Interviewer: The surface this nanobody covers is a patch of loops, strands and helices on a plasmid stabilization system protein.

The target is: MDRYTVNTPQTIFDQIKSIKNYIQDVLLSPDAALKTSQLLLEGIKSLQTFPERGFDADEKVGRQISKQYKTFGIVIANRKYLLFYNINTEDKIVNVTHLLPVKSDYAKLFL

The starting binder is: QVQLVESGGGLVQPGRSLRLSCAASGYTISSSSSAWYRQAPGKQRELVASINIYGKIGYADSVKGRFTISRDNGKNTVYLQMNSLKPEDTAVYYCNVDGGAYWGQGTQVTVSS

Computed backbone of the complex, before any changes:
Amino acid sequence: MDRYTVNTPQTIFDQIKSIKNYIQDVLLSPDAALKTSQLLLEGIKSLQTFPERGFDADEKVGRQISKQYKTFGIVIANRKYLLFYNINTEDKIVNVTHLLPVKSDYAKLFL
Amino acid sequence: QVQLVESGGGLVQPGRSLRLSCAASGYTISSSSSAWYRQAPGKQRELVASINIYGKIGYADSVKGRFTISRDNGKNTVYLQMNSLKPEDTAVYYCNVDGGAYWGQGTQVTVSS
Repeated sequence: MDRYTVNTPQTIFDQIKSIKNYIQDVLLSPDAALKTSQLLLEGIKSLQTFPERGFDADEKVGRQISKQYKTFGIVIANRKYLLFYNINTEDKIVNVTHLLPVKSDYAKLFL
Repeated sequence: QVQLVESGGGLVQPGRSLRLSCAASGYTISSSSSAWYRQAPGKQRELVASINIYGKIGYADSVKGRFTISRDNGKNTVYLQMNSLKPEDTAVYYCNVDGGAYWGQGTQVTVSS
């Protein structure tokens, strides 16, 4: 099984921090906030192995998300979030591109 | 409503074989990826095998050469053929589809002399 380097933009880590802070400070659930942030980070790390297991995100949103790359997706953090990414198979790099709530109108982001 | 039902687990002796099935309803297996995971007591759930929409297959190193994932689109079912079973393969086996969007409830596999 090939092992990939997972490139994750700072904006994704900022999103995770915002999700954690919302659960902790608005929902007043610090244990759930910690658990959710851990699950999100674990989900990103899971792309180190066989990232091609993801669904076809371009098909799911109904258009090509990137003009250059096929976009894949997985469902993480107890099925609450989608993680979109593309794969450079030759260099064994996964590029994380989006972290999206499953229960959102996320396809609108790509119109 | 999407349902995934695993079957084929059981108690077997080391060196024997089992075939797990994951039958889907409310979801077309050929339209996305399928995977098998397992979880032993006190351990984290781990990816065992996966097959994507294009037929690309991946295996965990611990099962490579012994386990085979396949699917039958006509029966809407994903299989895991498990040969040369070892006590270390003892776990609850779960199937999922669509990159982890839907999961079955699991089937127990116990390998013991």

What lies across that patch?

Designer: Mainly the binder's CDR loops, facing a mix of charged and hydrophobic side chains. Every structure and binding outcome here comes from computation, not measurement. Numbering is sequential along each chain, not an antibody scheme. Residues are the binder's unless marked as the target's.

Interviewer: The first trial is S33G+I57F. In CDR1, S33 rests against target R53 and hydrogen-bonds to its backbone; I57, in CDR2, has no steady contact. Would this be expected to raise or lower binding?

Designer: Lower it, most likely, with no reliable placement on the target. Glycine lacks serine's hydroxyl, which may matter, but either substitution could be responsible.

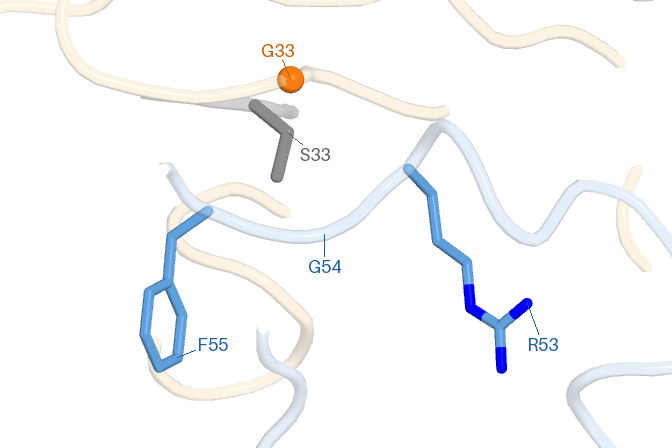
S33G near target R53, G54 and F55, with the old side chain gray, the new orange and target residues blue. These views use one predicted model apiece and draw its polar contacts as dashes; the text goes by what most predictions agree on, which may be fewer bonds.

Interviewer: With I57T alone, at that same noncontacting position, does predicted binding get worse or better?

Designer: Worse, most likely, and the binding mode becomes uncertain. The contacts don't explain it; isoleucine may support the loop's shape.

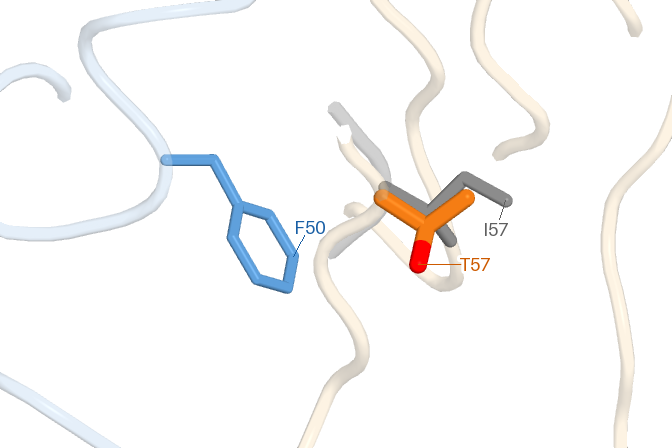
I57T near target F50.

Interviewer: In CDR2, G58 grazes target F50. In CDR3, G99 makes a backbone-to-backbone hydrogen bond with target V75. Can G58S+G99A out-bind the parent, our best design so far?

Designer: No, it is predicted to fall far short, without a dependable pose. Glycine allows backbone shapes that other residues resist, so either loop might be strained.

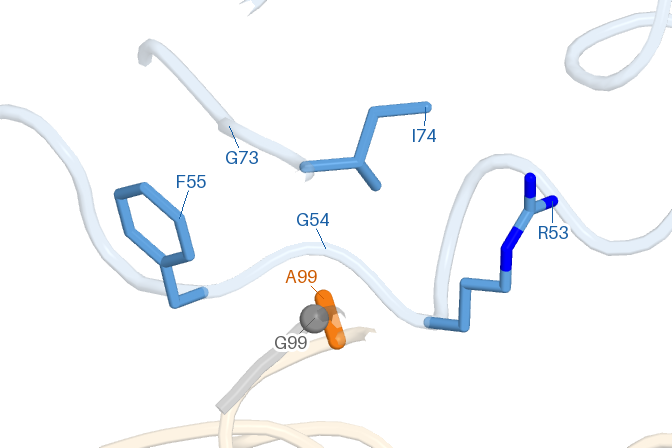
G99A near target R53, F55, G73 and I74.

Interviewer: For G58T alone, beside target F50, which way does predicted binding move?

Designer: Sharply downward, with no convincing pose. Threonine branches close to the backbone and may fit poorly here.

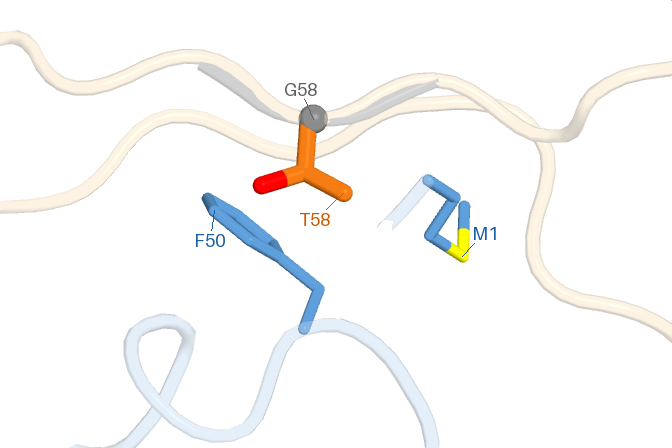
G58T near target M1 and F50, with the variant laid onto the parent's pose.

Interviewer: Next is I53W+G58E, both in CDR2. I53 has no steady partner, and G58 only brushes target F50. Should this raise or lower binding?

Designer: Raise it greatly, most likely, and this becomes the parent. W53 lies against target F55, D56, K70 and F72, while Y54 gains a hydrogen bond to target E52. E58 presses on target F50, despite the like charge of target E52 nearby. Tryptophan's broad ring plausibly covers unused surface, though the credit can't be divided.

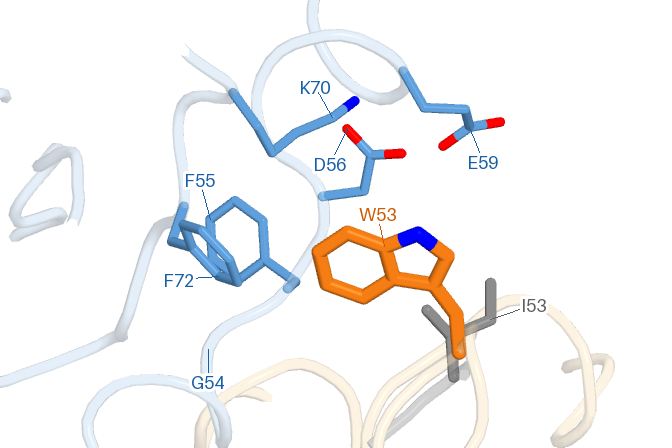
I53W near target F55, D56, K70 and F72.

Interviewer: G99 bonds to the backbone of target V75, and G100 skims target V75 and R79. Is predicted binding worse or better with G99Y+G100A?

Designer: Much worse, most likely, and no trustworthy pose emerges. Losing both glycines may keep CDR3 from settling against the target's strand.

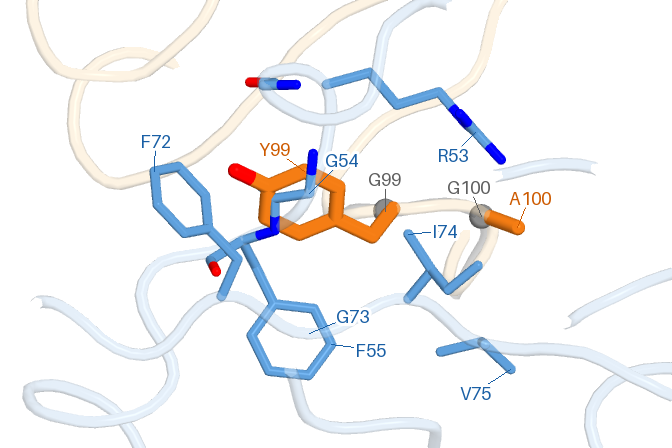
G99Y+G100A near target F55, G73, I74 and V75, with the variant laid onto the parent's pose.

Interviewer: Y27H+G99D changes Y27, a CDR1 residue without steady contacts, and the glycine bonded to target V75. Can it out-bind the parent?

Designer: No, the prediction puts it far behind, with its placement unresolved. Position 99 may lack room for a side chain, although Y27H could contribute.

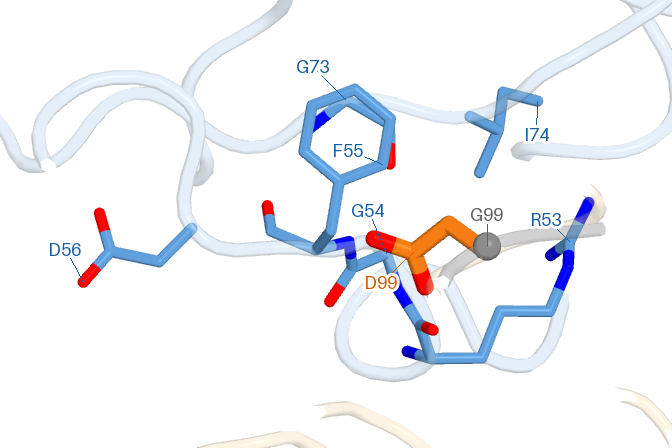
G99D near target R53, F55 and I74, with the variant laid onto the parent's pose.

Interviewer: In CDR2, Y59 lightly touches target M1 and F50. In CDR3, D98 sits against target F55 and forms a salt bridge with target K60. Which direction is expected for Y59M+D98I?

Designer: Steeply downward. M59 keeps the light contacts, I98 still meets target F55, and framework D61 now leans on target M1. But isoleucine can't pair with lysine's charge, so the lost salt bridge is the likelier cause.

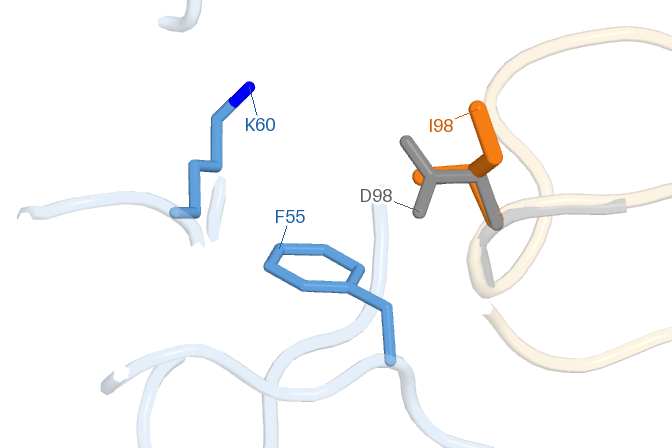
D98I near target F55 and K60.

Interviewer: In CDR2, Y54 hydrogen-bonds to target E52 and rests on target F72, while K56 lies along target E52. Would Y54I+K56A be expected to raise or lower binding?

Designer: Lower it substantially, most likely. I54 has no steady contact, and A56 hardly reaches target E52. That acid seems to need polar partners with enough reach.

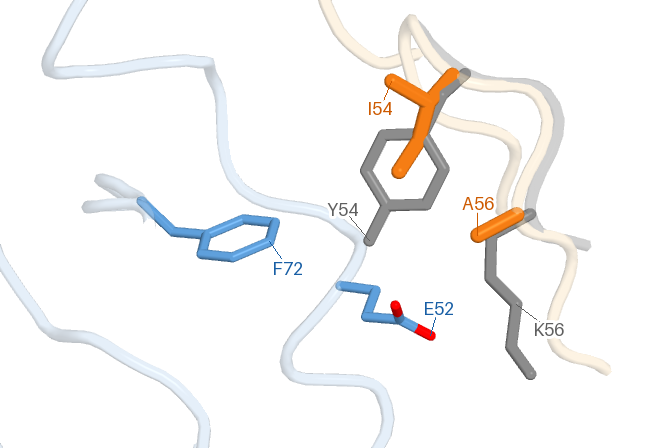
Y54I+K56A near target E52 and F72.

Interviewer: Y59M+A101R changes the tyrosine grazing target M1 and F50, and a CDR3 alanine grazing target V75 and R79. Worse or better in the prediction?

Designer: Better, most likely, making it the new parent. M59's contacts stay light, while R101 packs against target V75 despite approaching the positive target K60. E58 also settles against target E52 and hydrogen-bonds to the backbone of target E52 and R53. Arginine's long hydrocarbon stem may suit the valine, but neither substitution is isolated.

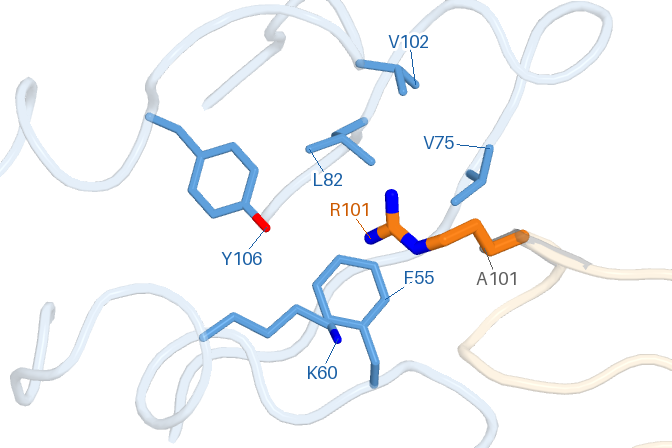
A101R near target K60, V75 and L82.

Interviewer: S50, in CDR2, touches target R53. Can S50F out-bind the parent?

Designer: Yes, it is predicted to, and it is carried forward. The ring meets target F50, E52 and R53. E58 gives up its recent contacts with target E52 and R53, so the broader aromatic packing apparently outweighs them.

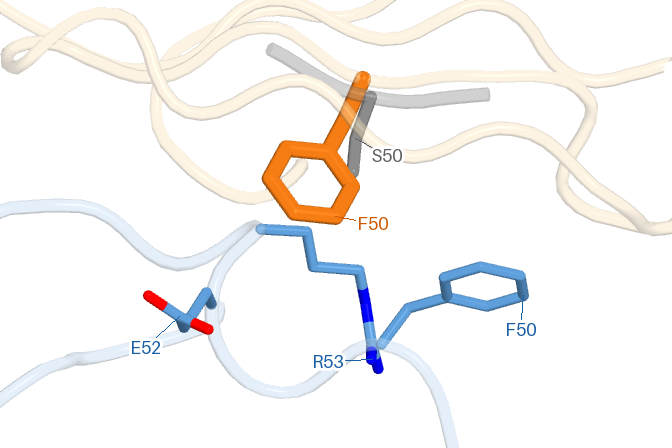
S50F near target F50, E52 and R53.

Interviewer: S33 now hydrogen-bonds to the backbone of target R53 and G54, and D98 still meets target F55 and K60. Which way does S33T+D98L move predicted binding?

Designer: Far downward, leaving no credible pose. Leucine can't make the salt bridge, and threonine's extra methyl may crowd the target's backbone.

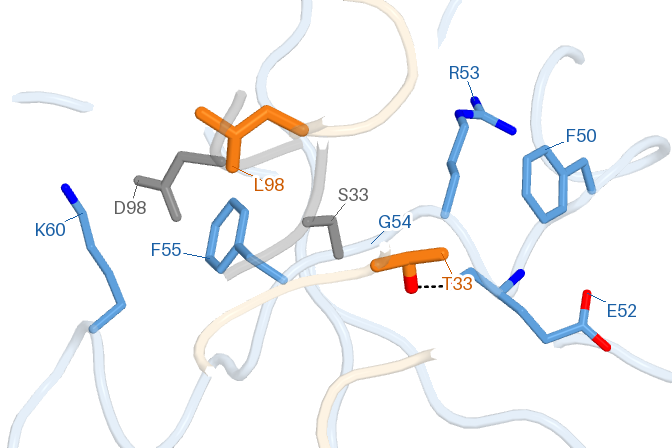
S33T+D98L near target R53, G54, F55 and K60.

Interviewer: W53 covers target F55, D56, K70 and F72, and now hydrogen-bonds to that aspartate. G99 holds the backbone of target V75. Should W53H+G99M raise or lower binding?

Designer: Lower it a great deal, most likely, and the pose is uncertain. Histidine offers less surface, while methionine adds bulk where the backbones meet; either could hurt.

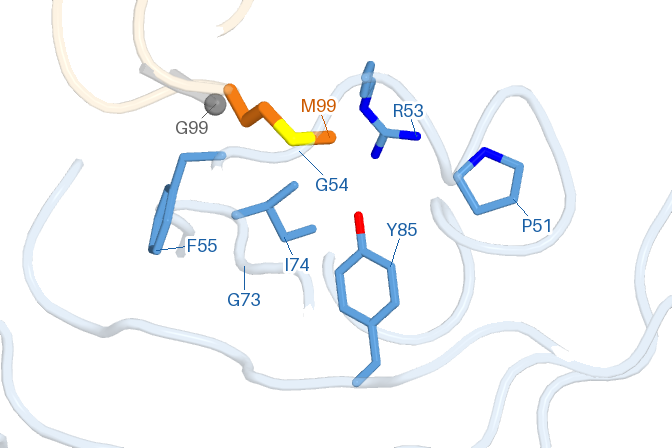
G99M near target R53, F55, G73 and I74, with the variant laid onto the parent's pose.

Interviewer: S33H+R101E replaces the serine bonded to target R53 and G54, and the arginine on target V75 near target K60. Is modelled binding worse or better?

Designer: Far worse, most likely, with no settled pose. Glutamate might seem a good match for the lysine, but any benefit could be hidden if histidine is too large at 33.

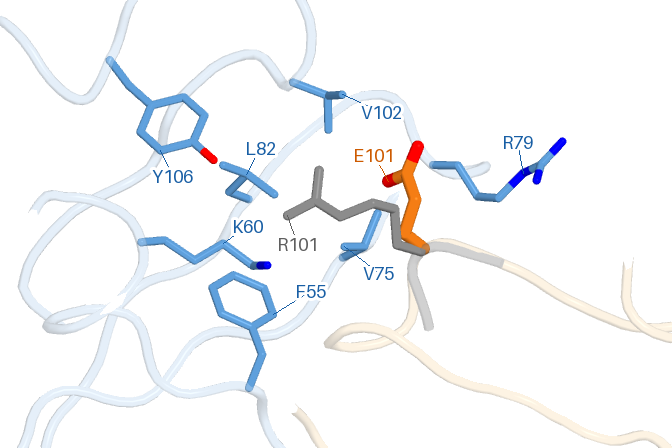
R101E near target K60, V75 and R79, with the variant laid onto the parent's pose.

Interviewer: W53F+D98G alters the tryptophan spanning target F55, D56, K70 and F72, and the aspartate paired with target K60. Can it out-bind the parent?

Designer: No, it is expected to fall short. F53 keeps the packing but can't hydrogen-bond to target D56. G98 loses the salt bridge and only skims target F55 and V75, and S33 loses its bond to target R53. Packing alone seems insufficient.

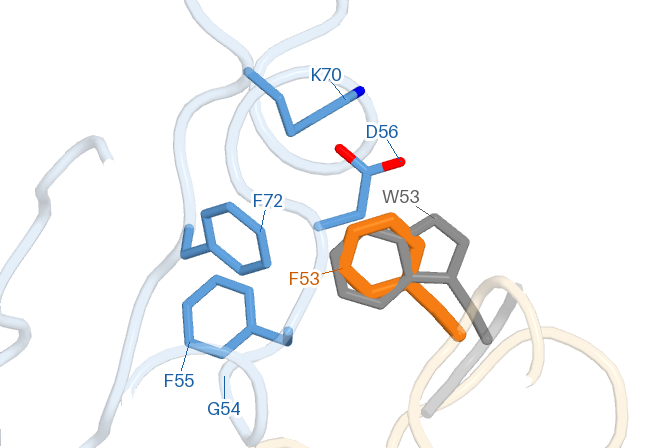
W53F near target F55, D56, K70 and F72.

Interviewer: K56 forms a salt bridge with target E52, and G99 bonds to target V75. What direction is predicted for K56R+G99D?

Designer: Strongly downward. R56 keeps its bridge and D99 forms one with target R53, but the binder shifts. S31 picks up target D56 and E59, while the bonds from G99 to target V75, S33 to target G54 and D98 to target K60 disappear. The new charge pair probably can't repay those losses.

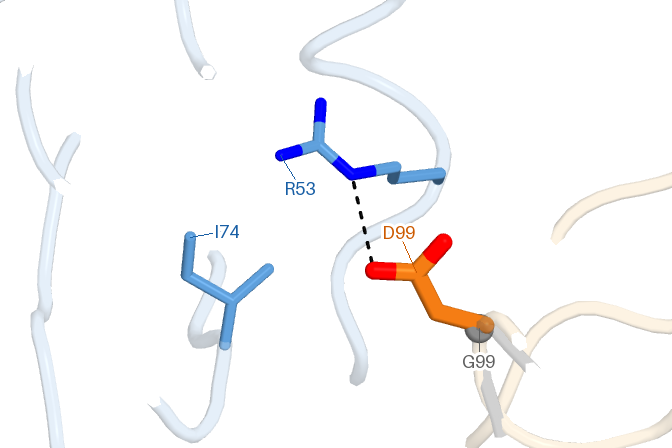
G99D near target R53 and I74, with the parent laid onto the new pose.

Interviewer: Y54 touches target E52 and F72, and R101 lies on target V75 near target K60. Would Y54F+R101L be expected to raise or lower binding?

Designer: Lower it, most likely. Both keep their packing, the like-charge pairing goes, and Y27 gains a hydrogen bond to target K60. But F54 lacks the hydroxyl for target E52, and S33 loses its bond to target R53, which may explain the decline.

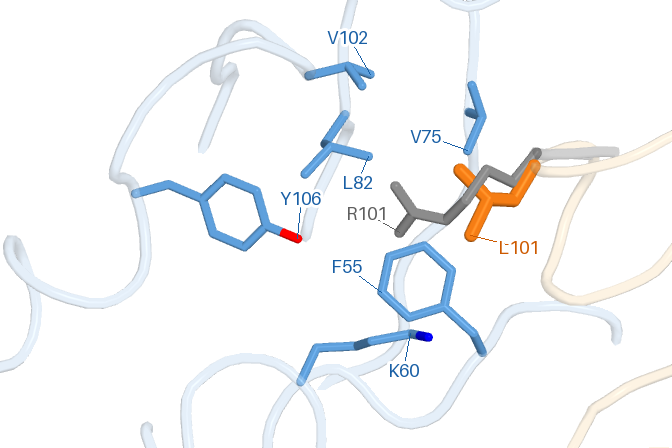
R101L near target K60, V75 and L82.

Interviewer: The binder's F50 meets target F50, E52 and R53, and W53 covers target F55, D56, K70 and F72. Is predicted binding worse or better with F50S+W53R?

Designer: Worse, most likely. S50 touches only target R53, and the binder's R53 forms a salt bridge with target E59. Y54 trades target E52 and F72 for target D56 and K70, and S33 releases target G54. The new bridge apparently can't replace the aromatic packing.

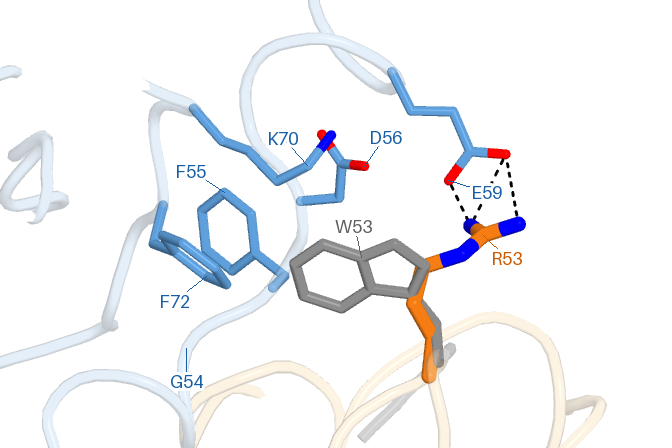
W53R near target F55, D56, E59 and F72.

Interviewer: Which design is best overall?

Designer: The one carrying S50F+I53W+G58E+Y59M+A101R, predicted to bind far better than the start, with a confidently modelled interface.

Its sequence is: QVQLVESGGGLVQPGRSLRLSCAASGYTISSSSSAWYRQAPGKQRELVAFINWYGKIEMADSVKGRFTISRDNGKNTVYLQMNSLKPEDTAVYYCNVDGGRYWGQGTQVTVSS

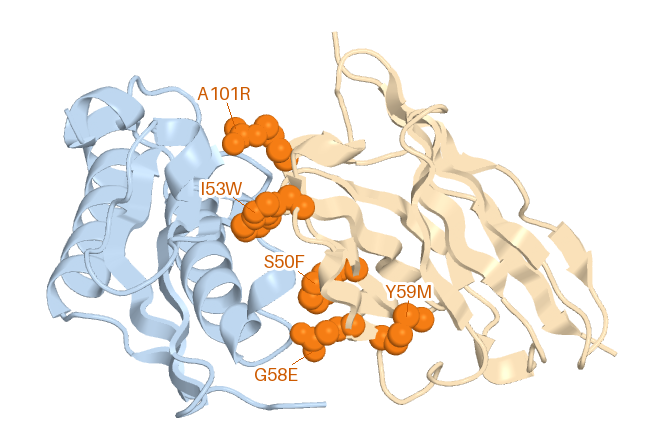
The whole final complex, with the target pale blue, the binder pale orange and side chains that differ from the start as orange spheres.

Interviewer: What does this target want from a binder?

Designer: The predictions favor aromatic rings in CDR2: phenylalanine at 50 against target F50 and R53, and tryptophan at 53 across target F55, D56, K70 and F72. They favor polar partners around them, with Y54 and K56 serving target E52, D98 pairing with target K60, and a small S33 bonding to the target's backbone. G99 lets CDR3 approach target V75, with R101 packing alongside.

They disfavor replacing G99, removing the charge at 98, shrinking W53, and threonine at 57 or 58. Most substitutions come in pairs, so only the preference for F50 and the threonine penalties are isolated. Overall, the predictions favor adding packing at lightly engaged positions while preserving the existing hydrogen bonds and salt bridges.